# Reshaping a minibinder against a DUF4158 domain

A leucine on a short helix marks the middle of this site, with glutamates, a loop and a tryptophan nearby. The target is a DUF4158 domain-containing protein from Actinomycetes, and the binder is a helical protein of 79 residues.

Target sequence: MRQEWSPEELLANWTLVGGDWDLVANKSGTTRLGFSLLLKFFELEGRFPDVLEEVPPAAVEYVADLVKVPATDFTKYTLVGRTAEYHRKQIREALGFRPSTVADEKALAE

Starting binder: MNVDELLDNFRKAAEKHSESKEAKKEFAKAVKELMKFLKESGLSNEEVKEIFKEYMKEPKARKSRFYLEAFLNLYLRQQ

The two are predicted to dock like this:
Amino acid sequence: MRQEWSPEELLANWTLVGGDWDLVANKSGTTRLGFSLLLKFFELEGRFPDVLEEVPPAAVEYVADLVKVPATDFTKYTLVGRTAEYHRKQIREALGFRPSTVADEKALAE
Amino acid sequence: MNVDELLDNFRKAAEKHSESKEAKKEFAKAVKELMKFLKESGLSNEEVKEIFKEYMKEPKARKSRFYLEAFLNLYLRQQ
Repeated sequence: MRQEWSPEELLANWTLVGGDWDLVANKSGTTRLGFSLLLKFFELEGRFPDVLEEVPPAAVEYVADLVKVPATDFTKYTLVGRTAEYHRKQIREALGFRPSTVADEKALAE
Repeated sequence: MNVDELLDNFRKAAEKHSESKEAKKEFAKAVKELMKFLKESGLSNEEVKEIFKEYMKEPKARKSRFYLEAFLNLYLRQQ
């Protein structure tokens, strides 16, 4: 994913809208921020990041402000482990609820 | 182009945003055009708030309402 994003591009691509807020409602701190960033990253790339540094710093700051969590909390998010596995499952289900969407996500993840 | 046309384009592009990579790019472009218009308009922050208040009344525009709120906050921060 490219690393430079204008404010207008951040708004268009990294804003939580509609049902996104339902998905984050029961999450707080590091997990709220980490989940939100994985959700929007997956929408854009059709895959999850391999390392936290793949998420653009401007996107971290933008989303952190939206969800009212310090941006530095993202450094505490762990991409490996049960919490991250659960978050990835939730995101796939939210975005790939239709059978064709699941196939598309698998193809894009390559 | 007037503010009503730019807001209509903004809302329309926001609805299509998830359909393709091109639609996401068009939405970012619509955001940029509305930002430029408002900065050059001479409208006060209060006048802009009133215009957006009118557009935020529509319950049918739930998705675009999130984007309008995000846009207004972004615009006001840059003032």

Every structure and binding outcome here is computed, and none is measured. Each design makes replacements in the template, the best binder so far.

## Lys32→Glu

Problem: Binder Lys32, on helix 2, rests against target Glu8. What does reversing its charge do?

Solution: Predicted binding is about the same, and the template stays. Glu32 also lies against Glu8, so charge seems to matter little here.

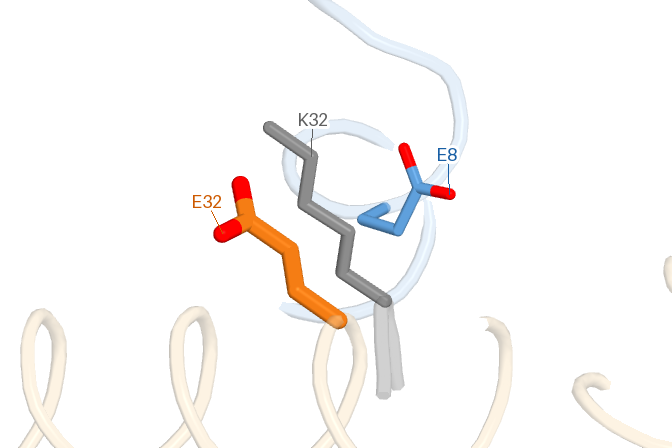
Lys32→Glu beside target Glu8, with the old side chain gray, the new one orange and target residues blue. Each close-up shows one of several predicted models, with close polar atoms joined by dashes; the text follows the consensus of the predictions, so the two can differ.

## Ala28→Glu + Phe66→Asp

Problem: Ala28 touches target Glu9, while Phe66, on helix 4, covers target Val17, Gly18 and Trp21. How do two acids fare?

Solution: The design is predicted to bind far better and becomes the template. Asp66 hydrogen-bonds to the target's Gly18 backbone. Glu28, though close to the like-charged Glu9, bonds to target Asn13, as does binder Lys24. These polar links may explain the gain, but neither replacement is isolated.

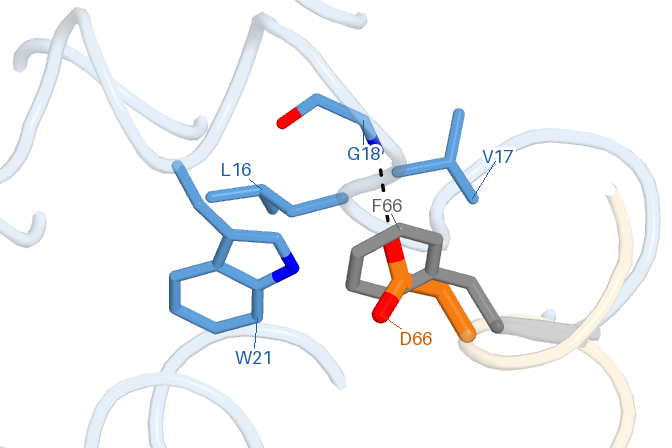
Phe66→Asp with target Leu16, Val17, Gly18 and Trp21.

## Lys24→Val + Val31→Ile + Ala70→Lys

Problem: Lys24 contacts target Ala12 and Asn13, Val31 meets target Glu8 and Leu11, and Ala70 grazes target Leu11, Thr15 and Tyr62. What follows from replacing all three?

Solution: The modelled interaction gets much weaker, so none is kept. Val24 cannot bond to Asn13, Ile31 additionally reaches Ala12, and Lys70 brings charge against target Leu11 and Leu66. Binder Asp66 loses its backbone bond. Several causes are plausible.

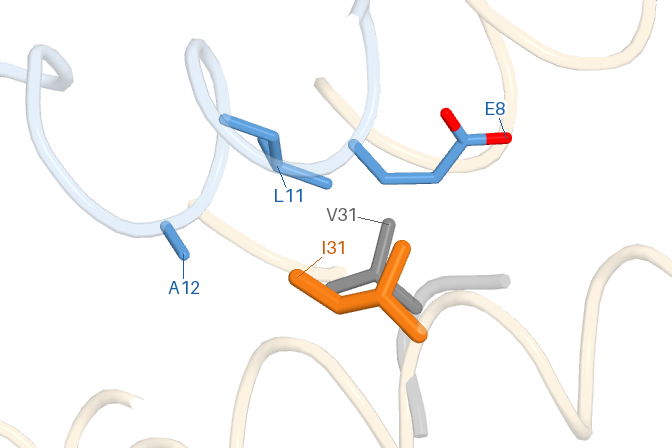
Val31→Ile with target Glu8, Leu11 and Ala12.

## Ala70→Asp

Problem: Ala70 only brushes target Leu11, Thr15 and Tyr62. How does an acid do there?

Solution: It is computed to be strongly unfavorable and is dropped. Asp70 makes only faint contacts, and binder Lys24 loses its bond to target Asn13. A charge in these largely hydrophobic surroundings probably sheds water without finding a partner.

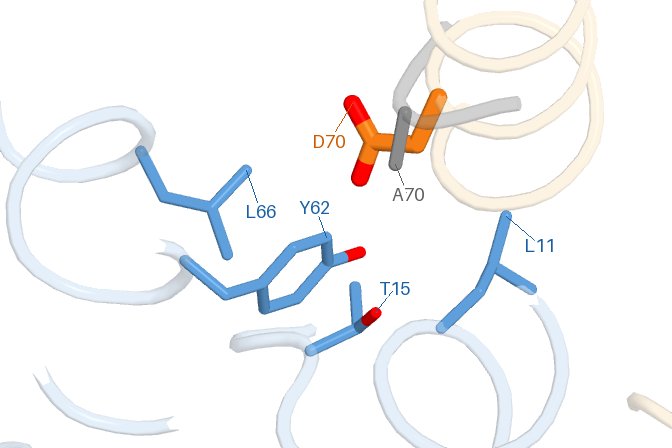
Ala70→Asp with target Leu11, Thr15, Tyr62 and Leu66.

## Val31→His + Lys32→Tyr + Arg77→Gln

Problem: Val31 and Lys32 meet target Glu8, Val31 also touches Leu11, and Arg77 forms a salt bridge with target Asp65. What does this trio change?

Solution: The design is about level by the score, leaving the template in place. His31 keeps valine's partners, Tyr32 skims Glu8, and Gln77 hydrogen-bonds to Asp65. These positions appear tolerant.

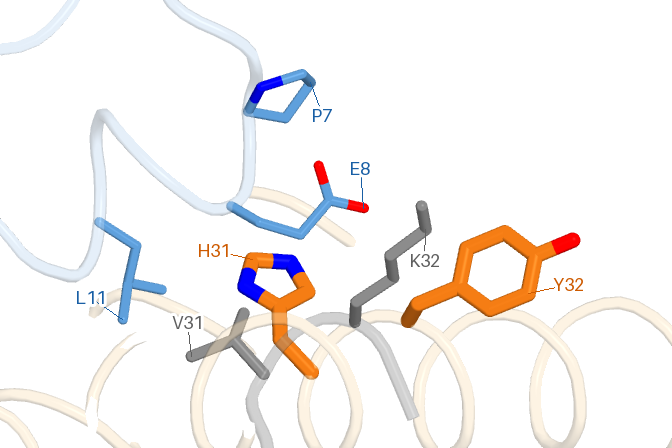
Val31→His and Lys32→Tyr with target Pro7, Glu8 and Leu11.

## Asp66→Ser

Problem: Asp66 touches target Val17 and bonds to the Gly18 backbone. How does serine compare?

Solution: This is a far poorer predicted binder and is discarded. Ser66 keeps the Val17 contact but loses the bond, suggesting that a short, neutral hydroxyl cannot replace the carboxylate.

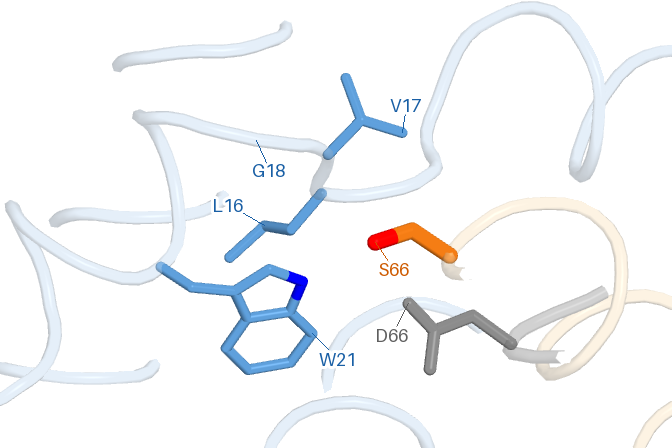
Asp66→Ser with target Leu16, Val17, Gly18 and Trp21.

## Lys24→Ala + Phe27→Lys + Leu74→Ile

Problem: Lys24 bonds to target Asn13, Phe27 covers target Leu11 and Ala12, and Leu74 meets target Pro7 and Leu11. What happens when all three change?

Solution: Predicted binding is much worse, and the template stands. The binder shifts: Ala24 hardly reaches Asn13, Lys27 leaves Leu11, and Ile74 trades Pro7 for Tyr62. Lost polar and hydrophobic contacts may both contribute.

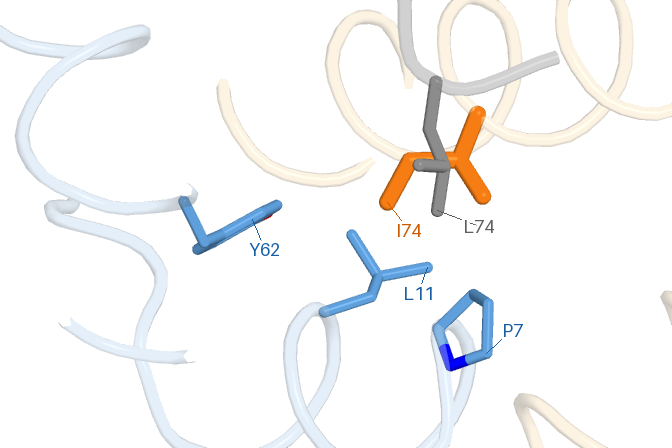
Leu74→Ile with target Pro7, Leu11 and Tyr62.

## Glu28→Asp + Arg77→Glu + Gln78→Ala

Problem: Glu28 bonds to target Asn13, Arg77 pairs with target Asp65, and Gln78 grazes target Pro7. What is their combined effect?

Solution: The design is far inferior by the score and is set aside. No reliable placement emerges, so contacts cannot explain it. Repulsion between Glu77 and Asp65, or the shorter reach of Asp28, could be involved.

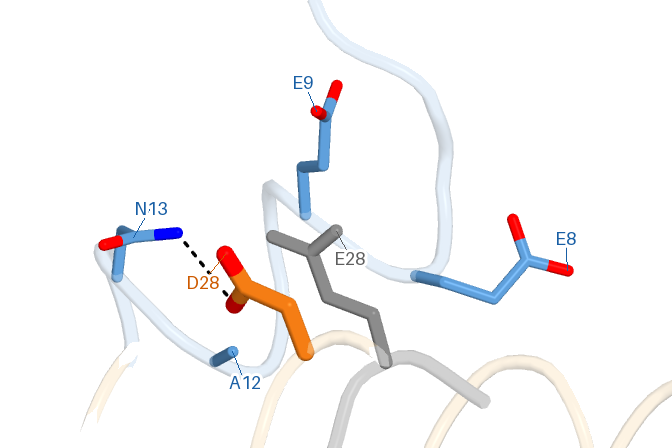
Glu28→Asp with target Glu8, Glu9, Ala12 and Asn13.

## Asp66→Ile

Problem: Asp66 sits against target Val17 and the Gly18 backbone. How does a hydrophobic side chain fare?

Solution: The modelled interaction weakens sharply, so aspartate stays. Ile66 touches Val17 but, like serine, makes no backbone bond, which reinforces that bond's likely importance.

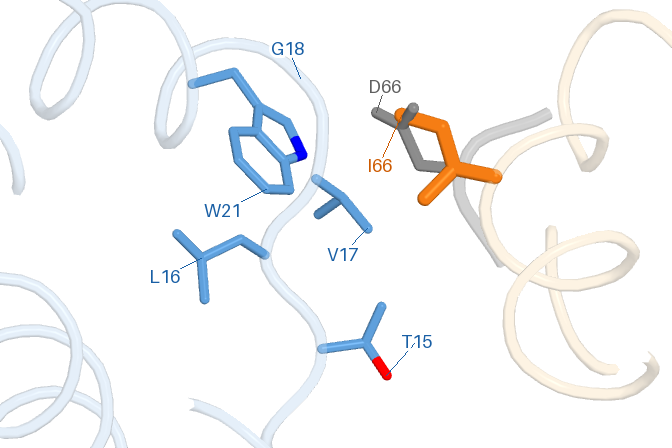
Asp66→Ile with target Thr15, Leu16, Val17, Gly18 and Trp21.

## Phe10→Gln + Phe27→Leu

Problem: Phe10, on helix 1, and Phe27 both press on target Leu11, with Phe27 also touching Ala12. What comes of exchanging both rings?

Solution: The pair is computed to be very unfavorable and is not kept. Neither new residue holds Leu11, and binder Lys24 loses its contacts. The rings probably cover the leucine and may also brace the binder's fold.

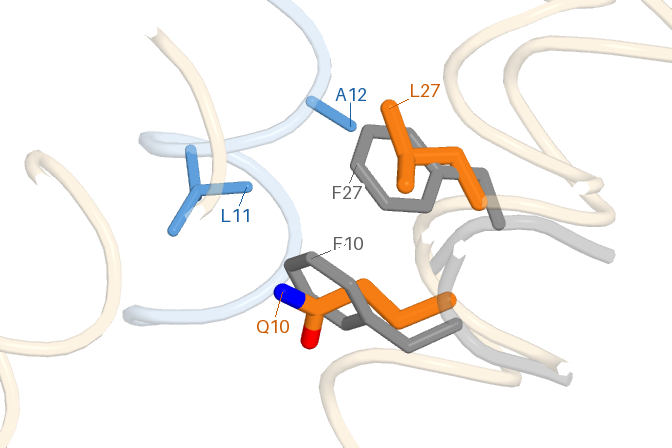
Phe27→Leu and Phe10→Gln with target Leu11 and Ala12.

## Phe10→Trp + Tyr67→His

Problem: Phe10 meets target Leu11, and Tyr67 lies on target Thr15 and Val17. How do different rings behave?

Solution: The design is predicted to bind far worse, and the template remains. The binder moves, His67 bonds to target Trp21 and the Leu16 backbone, and Trp10 has no stable target contact. The new bonds apparently cannot offset losses at positions 10 and 24.

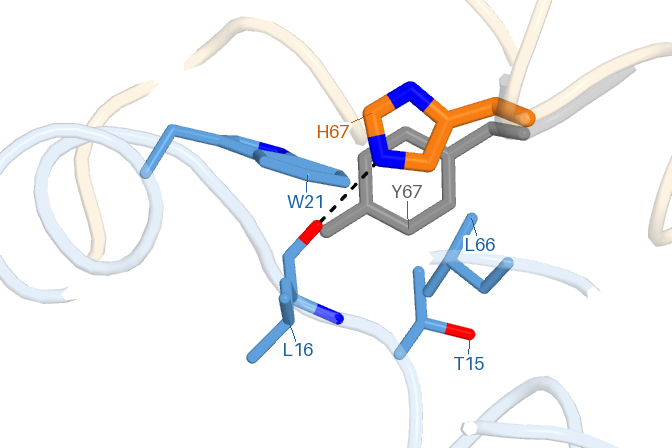
Tyr67→His with target Thr15, Leu16, Trp21 and Leu66, the old binder laid onto the new pose.

## Arg77→Asn

Problem: Arg77 forms a salt bridge with target Asp65. What does a short amide do instead?

Solution: The modelled interaction is essentially unchanged, and arginine stays. Asn77 scarcely reaches Asp65, so the bridge seems to add little.

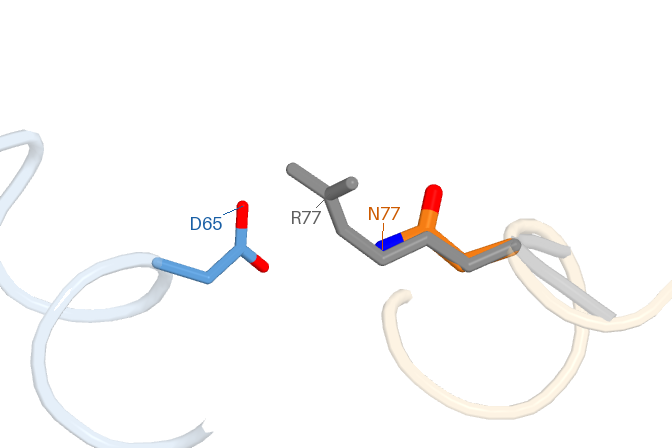
Arg77→Asn with target Asp65, the old binder laid onto the new pose.

## Leu74→Tyr

Problem: Leu74 nestles against target Pro7 and Leu11. What does an aromatic ring do here?

Solution: It gives a better predicted binder, the new template. Tyr74 spans target Pro7 and Tyr62, and binder Met35 joins in at Pro7. That packing probably outweighs the Leu11 contacts lost at positions 27 and 74.

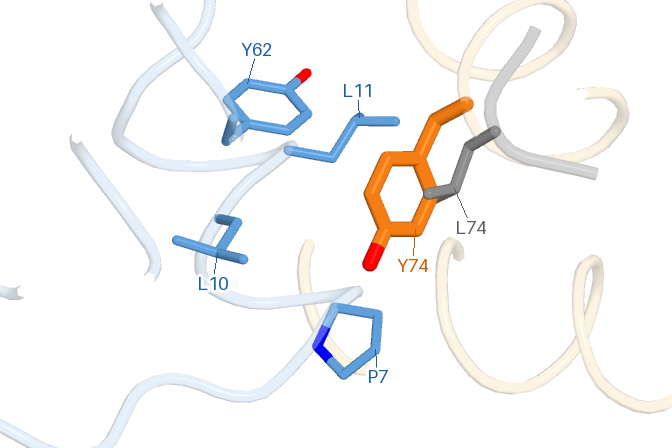
Leu74→Tyr with target Pro7, Leu10, Leu11 and Tyr62.

## Phe27→Leu + Val31→Ser + Ala70→Ile

Problem: Phe27 now touches target Ala12, Val31 meets target Glu8 and Leu11, and Ala70 grazes Leu11 and its surroundings. How does redistributing bulk work out?

Solution: The result is far inferior by the score and is dropped. With no dependable pose, the cause is uncertain. Ile70 may crowd the interface while Leu27 and Ser31 leave gaps.

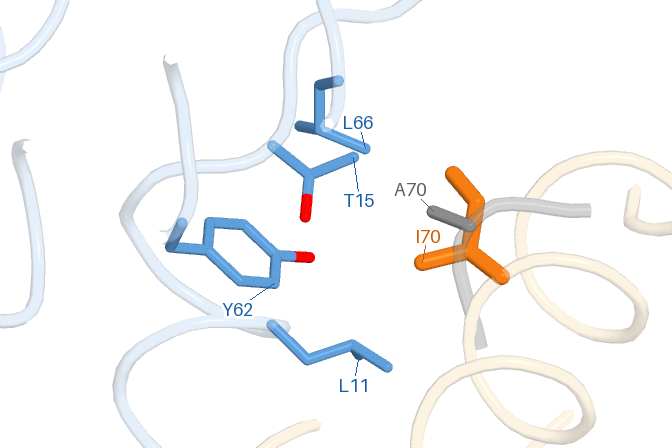
Ala70→Ile with target Leu11, Thr15, Tyr62 and Leu66.

## Ala70→Gly

Problem: Ala70 lightly touches target Leu11, Thr15, Tyr62 and Leu66. What does removing its methyl group do?

Solution: The design is predicted to bind worse, so the template holds. Binder Asp66 gains a bond to target Trp21, but Glu28 loses target Asn13 and Met35 leaves target Pro7. Glycine may loosen the packing in this setting.

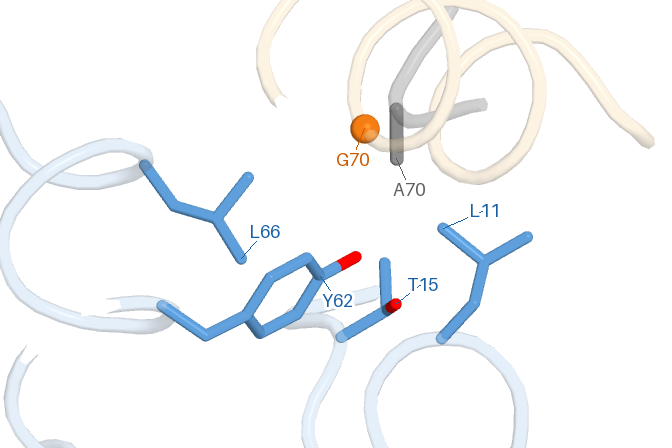
Ala70→Gly with target Leu11, Thr15, Tyr62 and Leu66.

## Lys21→Tyr + Tyr67→Met

Problem: Lys21 has no lasting target contact, and Tyr67 rests on target Thr15 and Val17. What do these replacements bring?

Solution: The change is computed to be roughly neutral and is not adopted. Tyr21 finds no steady partner and Met67 keeps only Thr15, suggesting that position 67 need not be aromatic.

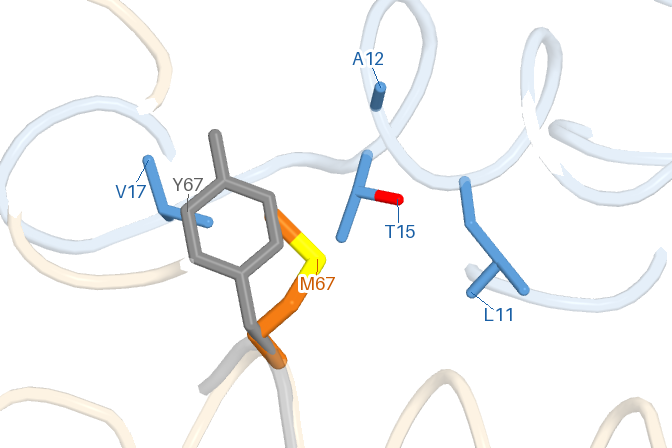
Tyr67→Met with target Leu11, Ala12, Thr15 and Val17.

## Ala70→Gly + Asn73→Ile + Tyr74→Leu

Problem: Ala70 brushes target Leu11, Asn73 has no steady target partner, and Tyr74 spans target Pro7 and Tyr62. How do the three replacements act together?

Solution: The modelled interaction gets stronger, and all three are kept. Ile73 lies against target Tyr62, Asp65 and Leu66, while Leu74 reaches Pro7, Leu10, Leu11 and Tyr62. Binder Asp66 bonds to target Trp21. Glycine and leucine each did worse in earlier comparisons, so Ile73's added packing may be what suits them here, though it is never tested alone.

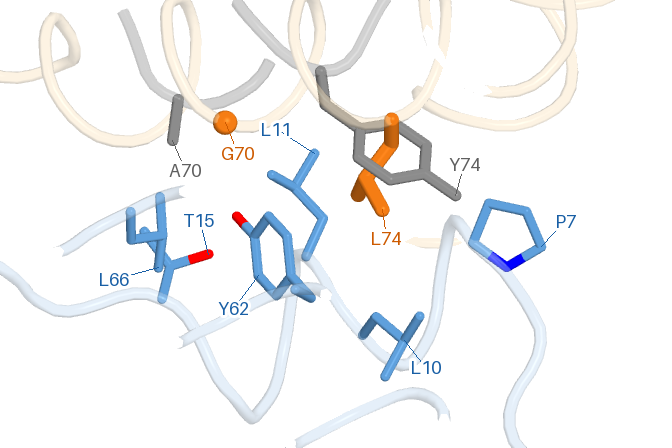
Tyr74→Leu and Ala70→Gly with target Pro7, Leu10, Leu11, Thr15, Tyr62 and Leu66.

## What the target wants

The best design carries Ala28→Glu + Phe66→Asp + Ala70→Gly + Asn73→Ile. It is predicted to bind far better than the start, with a confidently modelled interface.

Final binder: MNVDELLDNFRKAAEKHSESKEAKKEFEKAVKELMKFLKESGLSNEEVKEIFKEYMKEPKARKSRDYLEGFLILYLRQQ

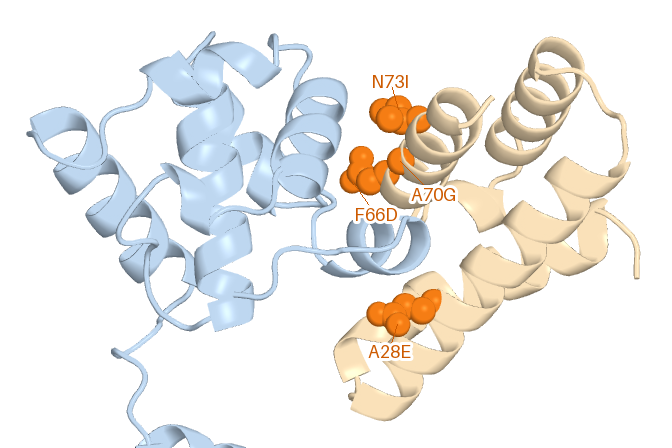
The final complex, with the target pale blue, the binder pale orange and side chains that differ from the start as orange spheres.

The predictions favor hydrophobic cover for target Leu11 from binder Phe10, Phe27, Val31, Tyr67, Phe71 and Leu74, extended toward target Tyr62 and Leu66 by Ile73. At the target's loop they favor binder Asp66, bonded to the Gly18 backbone and Trp21. Binder Lys24 supplies a polar link to target Asn13, although it is never replaced alone.

Binder position 70 does best small and uncharged, with glycine favored only alongside Ile73 and Leu74. Positions 32 and 77 tolerate some variety. The predictions argue against serine or isoleucine at 66, charge at 70 and, less certainly, giving up the phenylalanines at 10 and 27.